Tuning a minibinder against the fission yeast protein C757.05c

The target is the peptidase M20 domain-containing protein C757.05c from Schizosaccharomyces pombe: GPLNFGYLSWGQHSILEQDSVQLISHQSLLPAGDNLISLHKSLVEIESLGGNEVNVSDFLKSYLESKGLTVELQRVSSNPTVRDNVYAYLGSQRNTKVVLTSHIDTVNPFLPYYIEGDKIHGRGSCDAKSSVAAQIFAMLELMSEGKVQEGDLSLLFVVGEEIDGIGMKTVANKLNADWEVAIFGEPTENKLGVGHKGNFRFDVYAHGKACHSGYPQEGFSAIEFLLRQCVKLMDTDLPKSKLLGPSTINIGTIEGGAAANILAAEAKAEVFIRVAEDIETIRDIAEDLFDTEHSEIKVIQYSPPQYLDYDIPGMDTVVLAYATDIPYLSDRKMKIYLFGPGSIREAHGPNEYVTFSQLFEGLNGYKRMVMYNLR

The starting design is an 89-residue minibinder: DKVEIEVTYNGRTYEYYFETPEMAIRFIKFLLRRIAKRGAKEVTITVTSEDPEELERLAEEIKEALEKLGYKSVEITVEGNKVTITAKE

A model of the two together, with the target as the first chain:
């Protein structure tokens, strides 16, 4: 609950991970408005559902400027609302060796902030305001320790990741800042993402000729055709990746027909393939099965798998099943990491949370990753 | 018996991993038909397997598939647990 005992139980193991001169961040004599937990709270309490991010962008501008950083708001759109990316760095050098980046929008619906035991609940508490807060404090602590200077490190916070990717797309096209290393924040349970599978999503529309089911030779069943082709797809041996594991096939919906005594004139399936390797050949397979005289494909999503850097010694790794904004920067010659607090399993659900220990471990992880890459 | 396959054509290299040789050969035959349809002048396939008899069988099946697709120069090179098949028009 809100009592110190739950926090102390967590804090006895996690709060003391800091040096002996750095005491517990929240529960005693620390300033209420200037620690990792208070920043995270402020971010989560500001509603920033996709398309409505302006208040969190304005907050971040003011906060980061108050810490002595130069802050640029990059206008992404003005209609129907203002949407700004946030780019921050020391001094006047906009190009930095390392950039820490996360998105500031959240999925629907808004969920209020509250603490229960060791869990911090709220929409975006895990995905991705945990990473935003941890990245900011990683930079602030490294600055105060004298370990980063102008040109070393920047912060980049983008809108729209959960809906349209427009924030990072605008960065790729128009920000005109150069980095050697980008560290993306998403829930990875504080492990280095080695990569994520691609997405190939498509709809299949099958066409037949209705007739009485007692005289099937006078028609053509769209449902029967679609079912047979879907079974062939599911029985197809798809390639695997040593790093990312197998490609997977999900027939997410299937529908059609009018009545039991009538051959179906129309049928539809929605198919989602998580692609481990060779999205072009997988598409050819799908087209071979479904782009026929009896059906057609409509491609909804087509993104290849993404491979990442994971060369930091002593950090655990994980393969991720979800997609990120990383592909918008994948054509740049730089190292790209993926790392952040919490689990994606809770992130988009009705009970989203991150734990205190996950936040502090995330903070320490970002500091480690930055220092490794500044060597 | 797990099988690894590397395919290079048109300046692109792809790596594939299969739990069984049967899965591998079905997929690679499909892939080779598409590669040929795309007009590739040269294809290099490297097969890795810990079972020498399976490796030899896979190599012969791949060679036959390439010849049926119209590749006129199909060479097989064996090095340990790997076989490289190079096909040219």
């Amino acid at each position: 609950g809100p009592l110190n005992f739950g926090y102390l139980s967590w804090g006895q193991h996690s709060i003391l991970e800091q040096d002996s001169v750095q005491l517990i961040s929240h529960q005693s004599l620390l300033p209420a408005g200037d620690n990792l937990i208070s920043l995270h709270k402020s971010l989560v309490e500001i509603e920033s559902l996709g398309g409505n991010e302006v208040n969190v962008s304005d907050f971040l501008k003011s906060y980061l400027e108050s810490k002595g950083l130069t802050v640029e708001l990059q206008r992404v759109s003005s209609n129907p609302t203002v949407r700004d990316n946030v780019y921050a760095y020391l001094g006047s050098q906009r190009n930095t060796k390392v950039v820490l980046t996360s998105h500031i929008d959240t999925v629907n619906p808004f969920l209020p902030y509250y603490i229960e035991g060791d869990k911090i609940h709220g929409r975006g508490s895990c995905d991705a305001k945990s990473s935003v807060a941890a990245q900011i404090f990683a930079m602030l602590e490294l600055m105060s320790e004298g370990k980063v200077q102008e040109g070393d490190l920047s912060l980049l916070f983008v809108v729209g990741e959960e809906i349209d990717g427009i924030g990072m797309k605008t960065v790729a096209n128009k920000l005109n800042a150069d980095w050697e290393v980008a560290i993306f924040g998403e829930p990875t349970e504080n492990k280095l993402g080695v990569g994520h599978k691609g997405n190939f999503r498509f709809d299949v529309y099958a066409h037949g000729k209705a007739c009485h089911s007692g005289y099937p030779q006078e028609g053509f069943s769209a449902i029967e055709f679609l079912l047979r082709q879907c079974v062939k797809l599911m029985d197809t041996d798809l390639p695997k990746s040593k790093l990312l594991g197998p490609s997977t096939i999900n027939i997410g919906t299937i529908e059609g027909g009018a009545a039991a005594n009538i051959l179906a004139a129309e049928a539809k399936a929605e198919v989602f393939i998580r692609v481990a390797e060779d999205i072009e050949t997988i598409r050819d397979i799908a087209e071979d099965l479904f782009d026929t005289e009896h059906s057609e494909i409509k491609v909804i999503q087509y993104s290849p798998p993404q491979y990442l850097d994971y060369d930091i010694p002593g950090m655990d790794t994980v393969v991720l099943a979800y997609a990120t904004d990383i592909p918008y920067l994948s054509d740049r010659k730089m190292k790209i990491y993926l790392f952040g607090p919490g689990s994606i399993r809770e992130a988009h659900g009705p009970n989203e949370y991150v734990t205190f220990s996950q936040l502090f471990e995330g903070l320490n992880g970002y500091k480690r990753m930055v220092m490794y890459n500044l060597r | 018996d797990k099988v690894e396959i590397e395919v290079t054509y048109n300046g692109r290299t792809y790596e594939y991993y299969f739990e069984t040789p049967e899965m591998a050969i079905r997929f690679i035959k499909f892939l080779l038909r598409r590669i040929a349809k795309r007009g590739a002048k040269e294809v290099t396939i490297t097969v890795t397997s810990e079972d020498p008899e399976e490796l030899e069988r896979l190599a012969e099946e791949i060679k036959e598939a390439l010849e049926k697709l119209g590749y006129k120069s199909v060479e097989i090179t064996v090095e340990g647990n790997k076989v490289t098949i190079t096909a040219k028009e």

The site pairs a target loop, which includes Asp237, Pro239, Lys240 and Lys242, with a neighbouring helix. Along that helix and just before it, Thr281, Ile285 and Leu289 lie among the acidic residues Glu277, Asp278, Glu280, Asp284 and Asp288. All structures here, and the binding outcomes drawn from them, are computed rather than measured. Each trial makes substitutions in the template, the best binder so far.

Trial 1 makes Tyr14→Arg/Met23→Lys, and predicted affinity stays as poor as at the start. The positions lie in the binder's second strand and first helix, respectively. Neither design can be placed reliably on the target, so there are no contacts to compare.

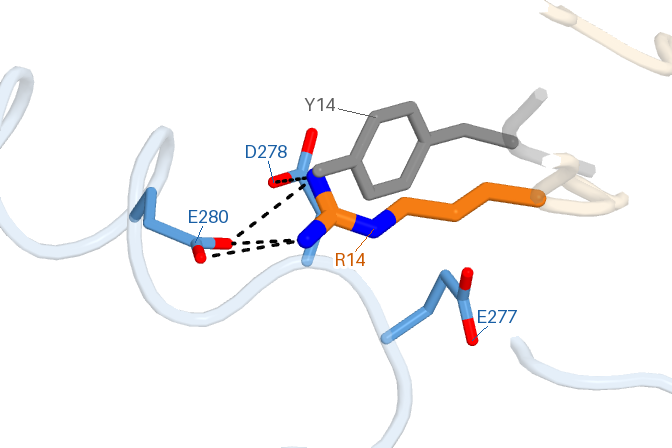
Tyr14→Arg with target Glu277, Asp278 and Glu280; close-ups show the old side chain in gray, the new in orange and target residues in blue. Here and below, any dashes link polar atoms that lie close in one sampled model; the text goes by what most predictions agree on, which may be fewer bonds.

Trial 2, Met23→Lys/Phe30→Met/Arg34→Met, leaves predicted affinity equally low. Flexible methionines replace a ring and a positive charge on the first helix, but no definite binding mode emerges.

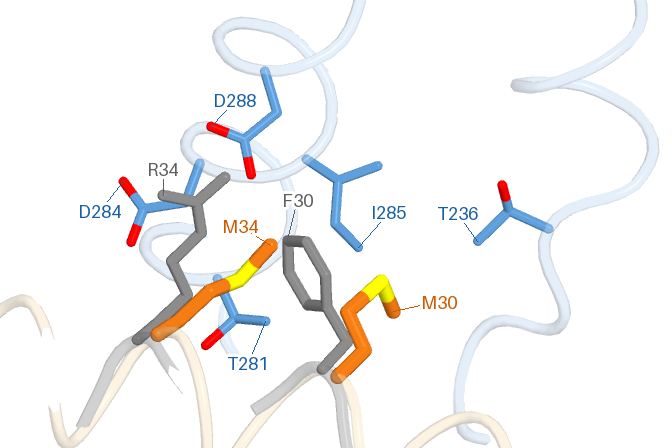
Arg34→Met and Phe30→Met with target Thr236, Thr281, Asp284, Ile285 and Asp288.

Trial 3 tries Met23→Lys/Phe30→Ile, which is expected neither to help nor to hurt. With a branched hydrophobic side chain at position 30, the binder's placement remains uncertain.

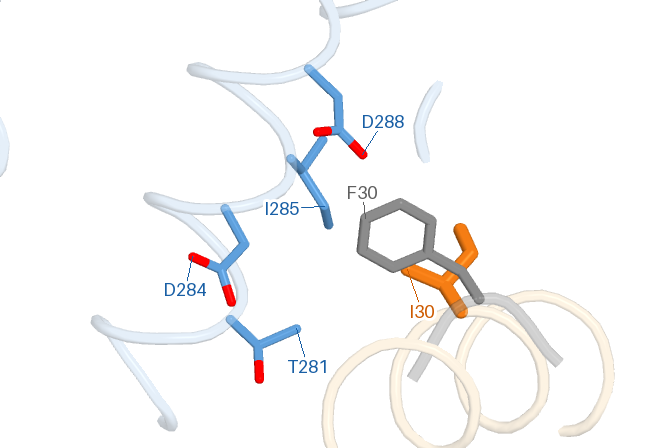
Phe30→Ile with target Thr281, Asp284, Ile285 and Asp288.

Trial 4 makes Met23→Lys/Phe27→Leu/Phe30→Met, and predicted affinity is again unchanged. Removing both rings from the first helix yields no convincing complex, and the starting design remains the template.

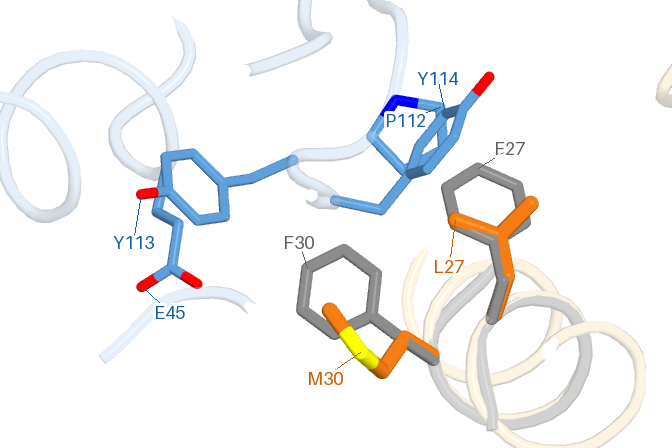
Phe27→Leu and Phe30→Met, with the old binder overlaid on the new pose, beside target Glu45, Pro112, Tyr113 and Tyr114.

With Met23→Lys/Phe30→Tyr in trial 5, predicted affinity rises. The binder now takes a defined position, with its Lys23 against target Asp237. Its Tyr30 rests on target Thr281 and Ile285 and hydrogen-bonds to Asp288 and the backbone of Ile285. A ring tipped with a hydroxyl plausibly suits this partly oily, partly polar surface. Only position 30 differs from trial 3, so tyrosine beats isoleucine in this background, though whether Lys23 is also needed is unknown. Both substitutions enter the template.

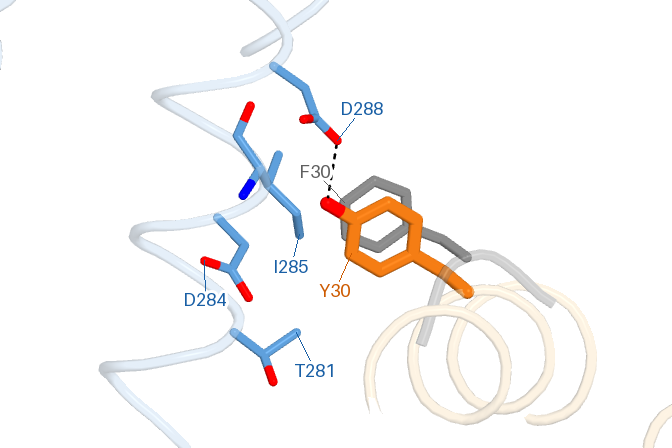
Phe30→Tyr with target Thr281, Asp284, Ile285 and Asp288.

Trial 6, Glu4→Trp/Arg38→His, is expected to hurt. In the template, Glu4 on the first strand forms a salt bridge with target Lys242, and Arg38 on the first helix forms one with target Asp284. The variant has no dependable placement and is dropped. Lost charge pairing is a likely cause, but the two substitutions cannot be judged separately.

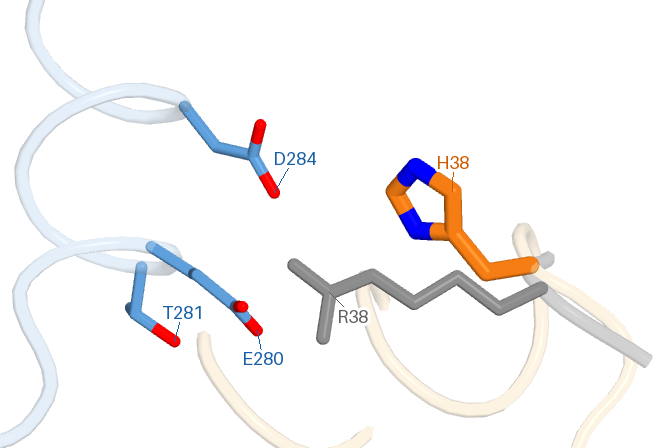
Arg38→His with target Glu280, Thr281 and Asp284.

Trial 7 makes Glu15→Trp/Arg26→Tyr/Tyr30→Ile, and predicted affinity falls sharply. Beforehand, binder Glu15 has a backbone hydrogen bond to target Glu277, binder Arg26 pairs with target Asp237, and binder Tyr30 hydrogen-bonds to the target helix. Afterwards there is no clear complex to show which change is responsible. The template stays.

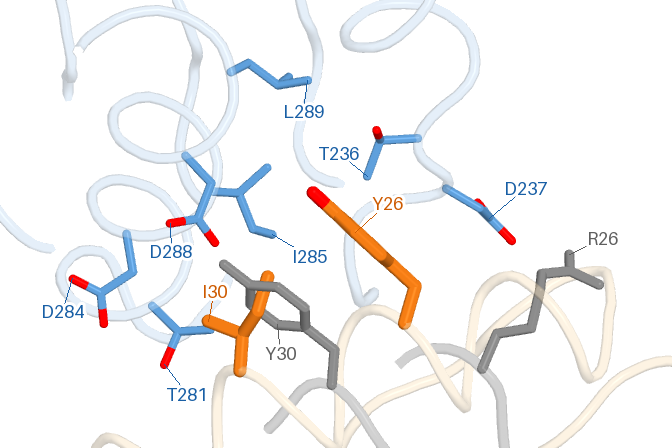
Tyr30→Ile and Arg26→Tyr with target Thr236, Asp237, Thr281, Asp284, Ile285, Asp288 and Leu289.

Trial 8, Glu19→Asp/Tyr30→Met, leaves predicted affinity about level. The shorter acid in the binder's loop keeps the salt bridge to target Lys240. Binder Met30 still covers target Thr281 and Ile285 but lacks tyrosine's hydrogen bonds, so these appear dispensable here. New contacts may compensate: binder Tyr14 hydrogen-bonds to target Glu280, and binder Arg34 leans on target Ile285. Neither substitution is kept.

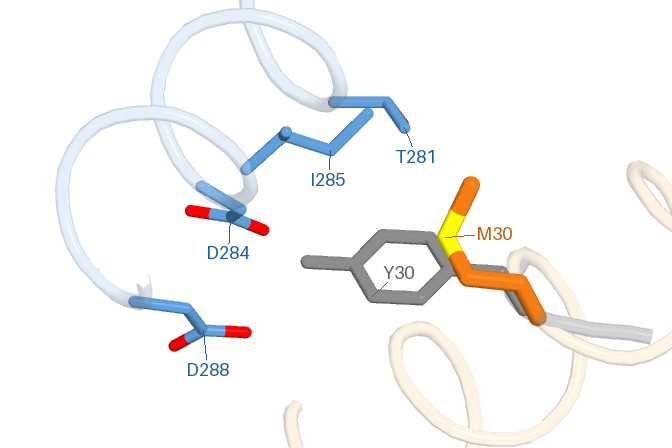
Tyr30→Met with target Thr281, Asp284, Ile285 and Asp288.

For Glu22→Arg/Tyr30→Ile/Arg33→Glu in trial 9, predicted affinity is lower. Binder Glu22 and Arg33 have no consistent target contacts in the template, and the variant loses its defined position altogether. Giving up Tyr30 could matter, as could putting a glutamate near an acidic helix, but neither effect is isolated. The template is unchanged.

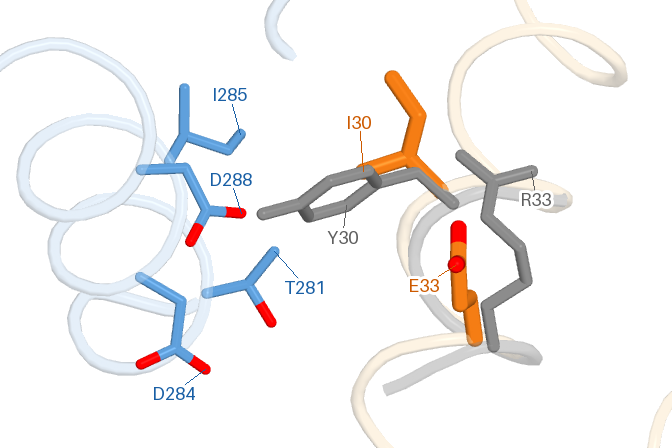
Tyr30→Ile and Arg33→Glu with target Thr281, Asp284, Ile285 and Asp288.

Trial 10 makes Lys2→Glu/Glu54→Ala, and predicted affinity is much higher. Position 2 lies in a loop near the binder's N-terminus and position 54 in its second helix. Neither touches the target consistently before or after, so the contacts do not explain the gain. Both substitutions are carried forward.

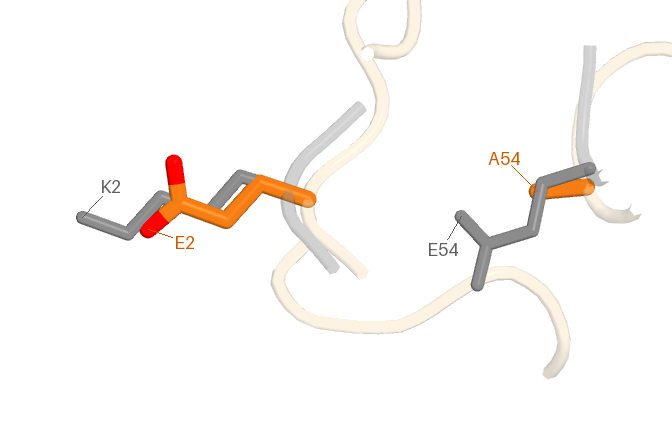
Lys2→Glu and Glu54→Ala, with no target residue near enough to draw.

Trial 11, Arg34→His, is expected to hurt badly. The template's Arg34 lies against target Asp284 and forms a salt bridge with it, whereas the histidine variant cannot be placed with any certainty. Histidine is shorter and mostly uncharged, so this lone substitution suggests that reach and positive charge matter here. Arg34 stays.

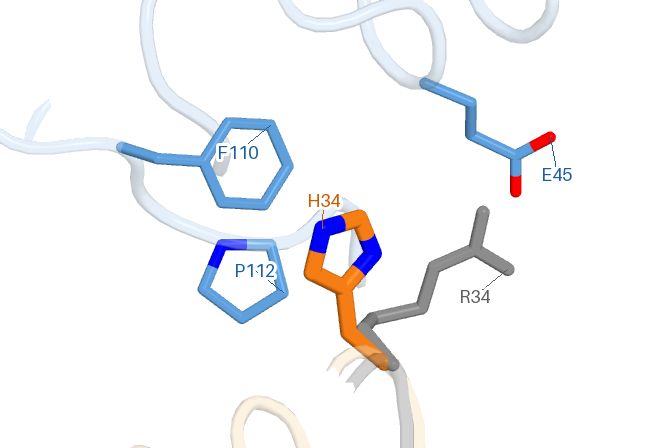
Arg34→His, with the old binder overlaid on the new pose, beside target Glu45, Phe110 and Pro112.

Trial 12 makes Arg26→Tyr, and predicted affinity falls. The arginine's salt bridge to target Asp237 disappears, and the tyrosine finds no lasting partner. Binder Phe18 and Lys23 lose their packing against target Pro239 and Asp237, respectively, and binder Tyr17 slides from target Lys240 to Ser241 and Lys242. Binder Lys23 also ends up near the like charge of target Lys240. The salt bridge seems to help align the binder on the loop in this pose, and the template keeps it.

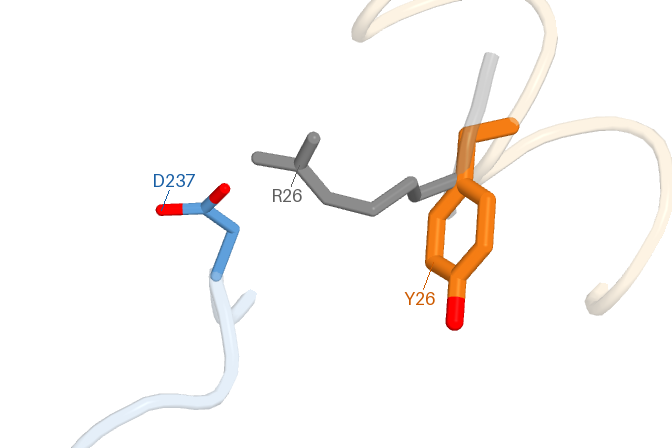
Arg26→Tyr with target Asp237.

With Glu15→Thr/Arg26→Tyr/Tyr30→Ile in trial 13, predicted affinity rises. The binder shifts on the target. Position 26 again gives up its salt bridge, but now the tyrosine lies against target Thr236, Ile285 and Leu289 and hydrogen-bonds to Asp288. Binder Ile30 loses the old tyrosine's hydrogen bonds while fitting against target Thr281, Asp284, Ile285 and Asp288. On the second strand, Thr15 lacks the backbone hydrogen bond that Glu15 makes to target Glu277.

Elsewhere, binder Glu2 gains a salt bridge to target Lys240, and binder Tyr17 and Phe18 reach target Lys242 and Asp237, respectively. The salt bridges of binder Glu4 and Lys23 are lost, as is the contact of binder Tyr14 with target Asp278.

Perhaps the smaller Ile30 lets Tyr26 take over the bond to target Asp288. That pair is not sufficient, however, since it also appears in trial 7, with Trp15 and without Glu2 and Ala54. The gain belongs to the combination in this background, and all three substitutions join the template.

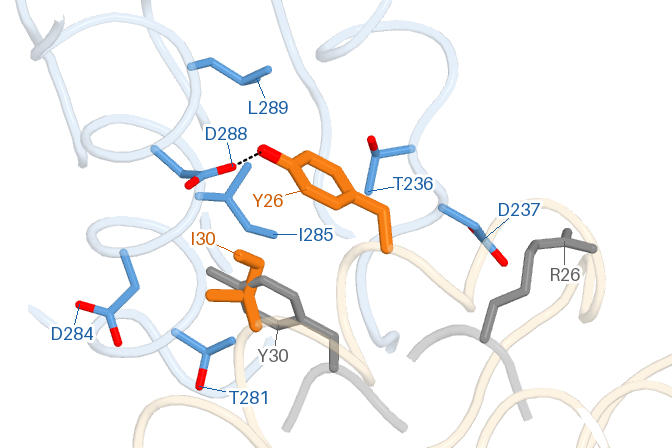
Tyr30→Ile and Arg26→Tyr with target Thr236, Asp237, Thr281, Asp284, Ile285, Asp288 and Leu289.

Trial 14, Leu31→Ser, makes little difference to predicted affinity. Leu31 on the binder's first helix only grazes target Asp278 and Thr281, while the serine sits against Thr281. Binder Tyr14 and Thr15 gain contacts around target Glu277, as binder Phe18 and Glu19 lose some with the target loop. These changes may cancel, and the substitution is not kept.

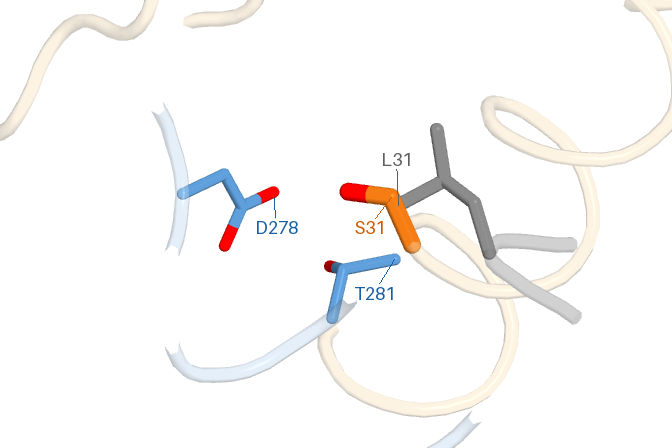
Leu31→Ser with target Asp278 and Thr281.

The best design overall comes from trial 13: DEVEIEVTYNGRTYTYYFETPEKAIYFIKILLRRIAKRGAKEVTITVTSEDPEALERLAEEIKEALEKLGYKSVEITVEGNKVTITAKE

It carries Lys2→Glu/Glu15→Thr/Met23→Lys/Arg26→Tyr/Phe30→Ile/Glu54→Ala. Its interface is modelled with confidence, and its predicted affinity is far higher than that of the starting design.

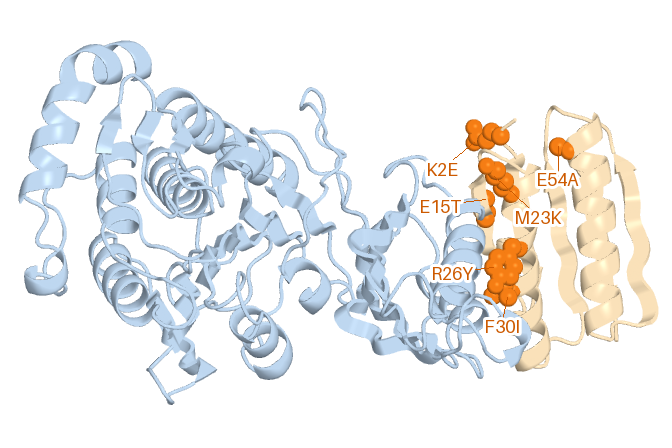
The whole final complex, with the target in pale blue, the binder in pale orange and side chains that differ from the start as orange spheres.

Along the target loop, the predictions favor an aromatic binder strand with acids nearby. Binder Tyr16 and Phe18 contact target Pro239, and binder Tyr17 pairs backbone to backbone with target Lys240, whose charge is met by binder Glu2 and Glu19. Aspartate also appears tolerable at position 19. Binder Glu19, Thr20 and Lys23 hold target Asp237 through backbone hydrogen bonds.

Against the target helix, they favor a hydrophobic centre with a positive rim. Binder Tyr26, Phe27 and Ile30 surround target Ile285, and every improved design has a tyrosine, at 26 or 30, hydrogen-bonding to target Asp288. Binder Arg33, Arg34 and Arg38 pair with the surrounding acids, with Arg34 reaching target Asp278, Glu280 and Asp284.

The predictions argue most clearly against replacing Arg34 with histidine, and more broadly against removing salt bridges without supplying new contacts. Positions 26 and 30 are best chosen together and checked in the full sequence, because the same side chains there accompany lower predicted affinity in one background and higher in another.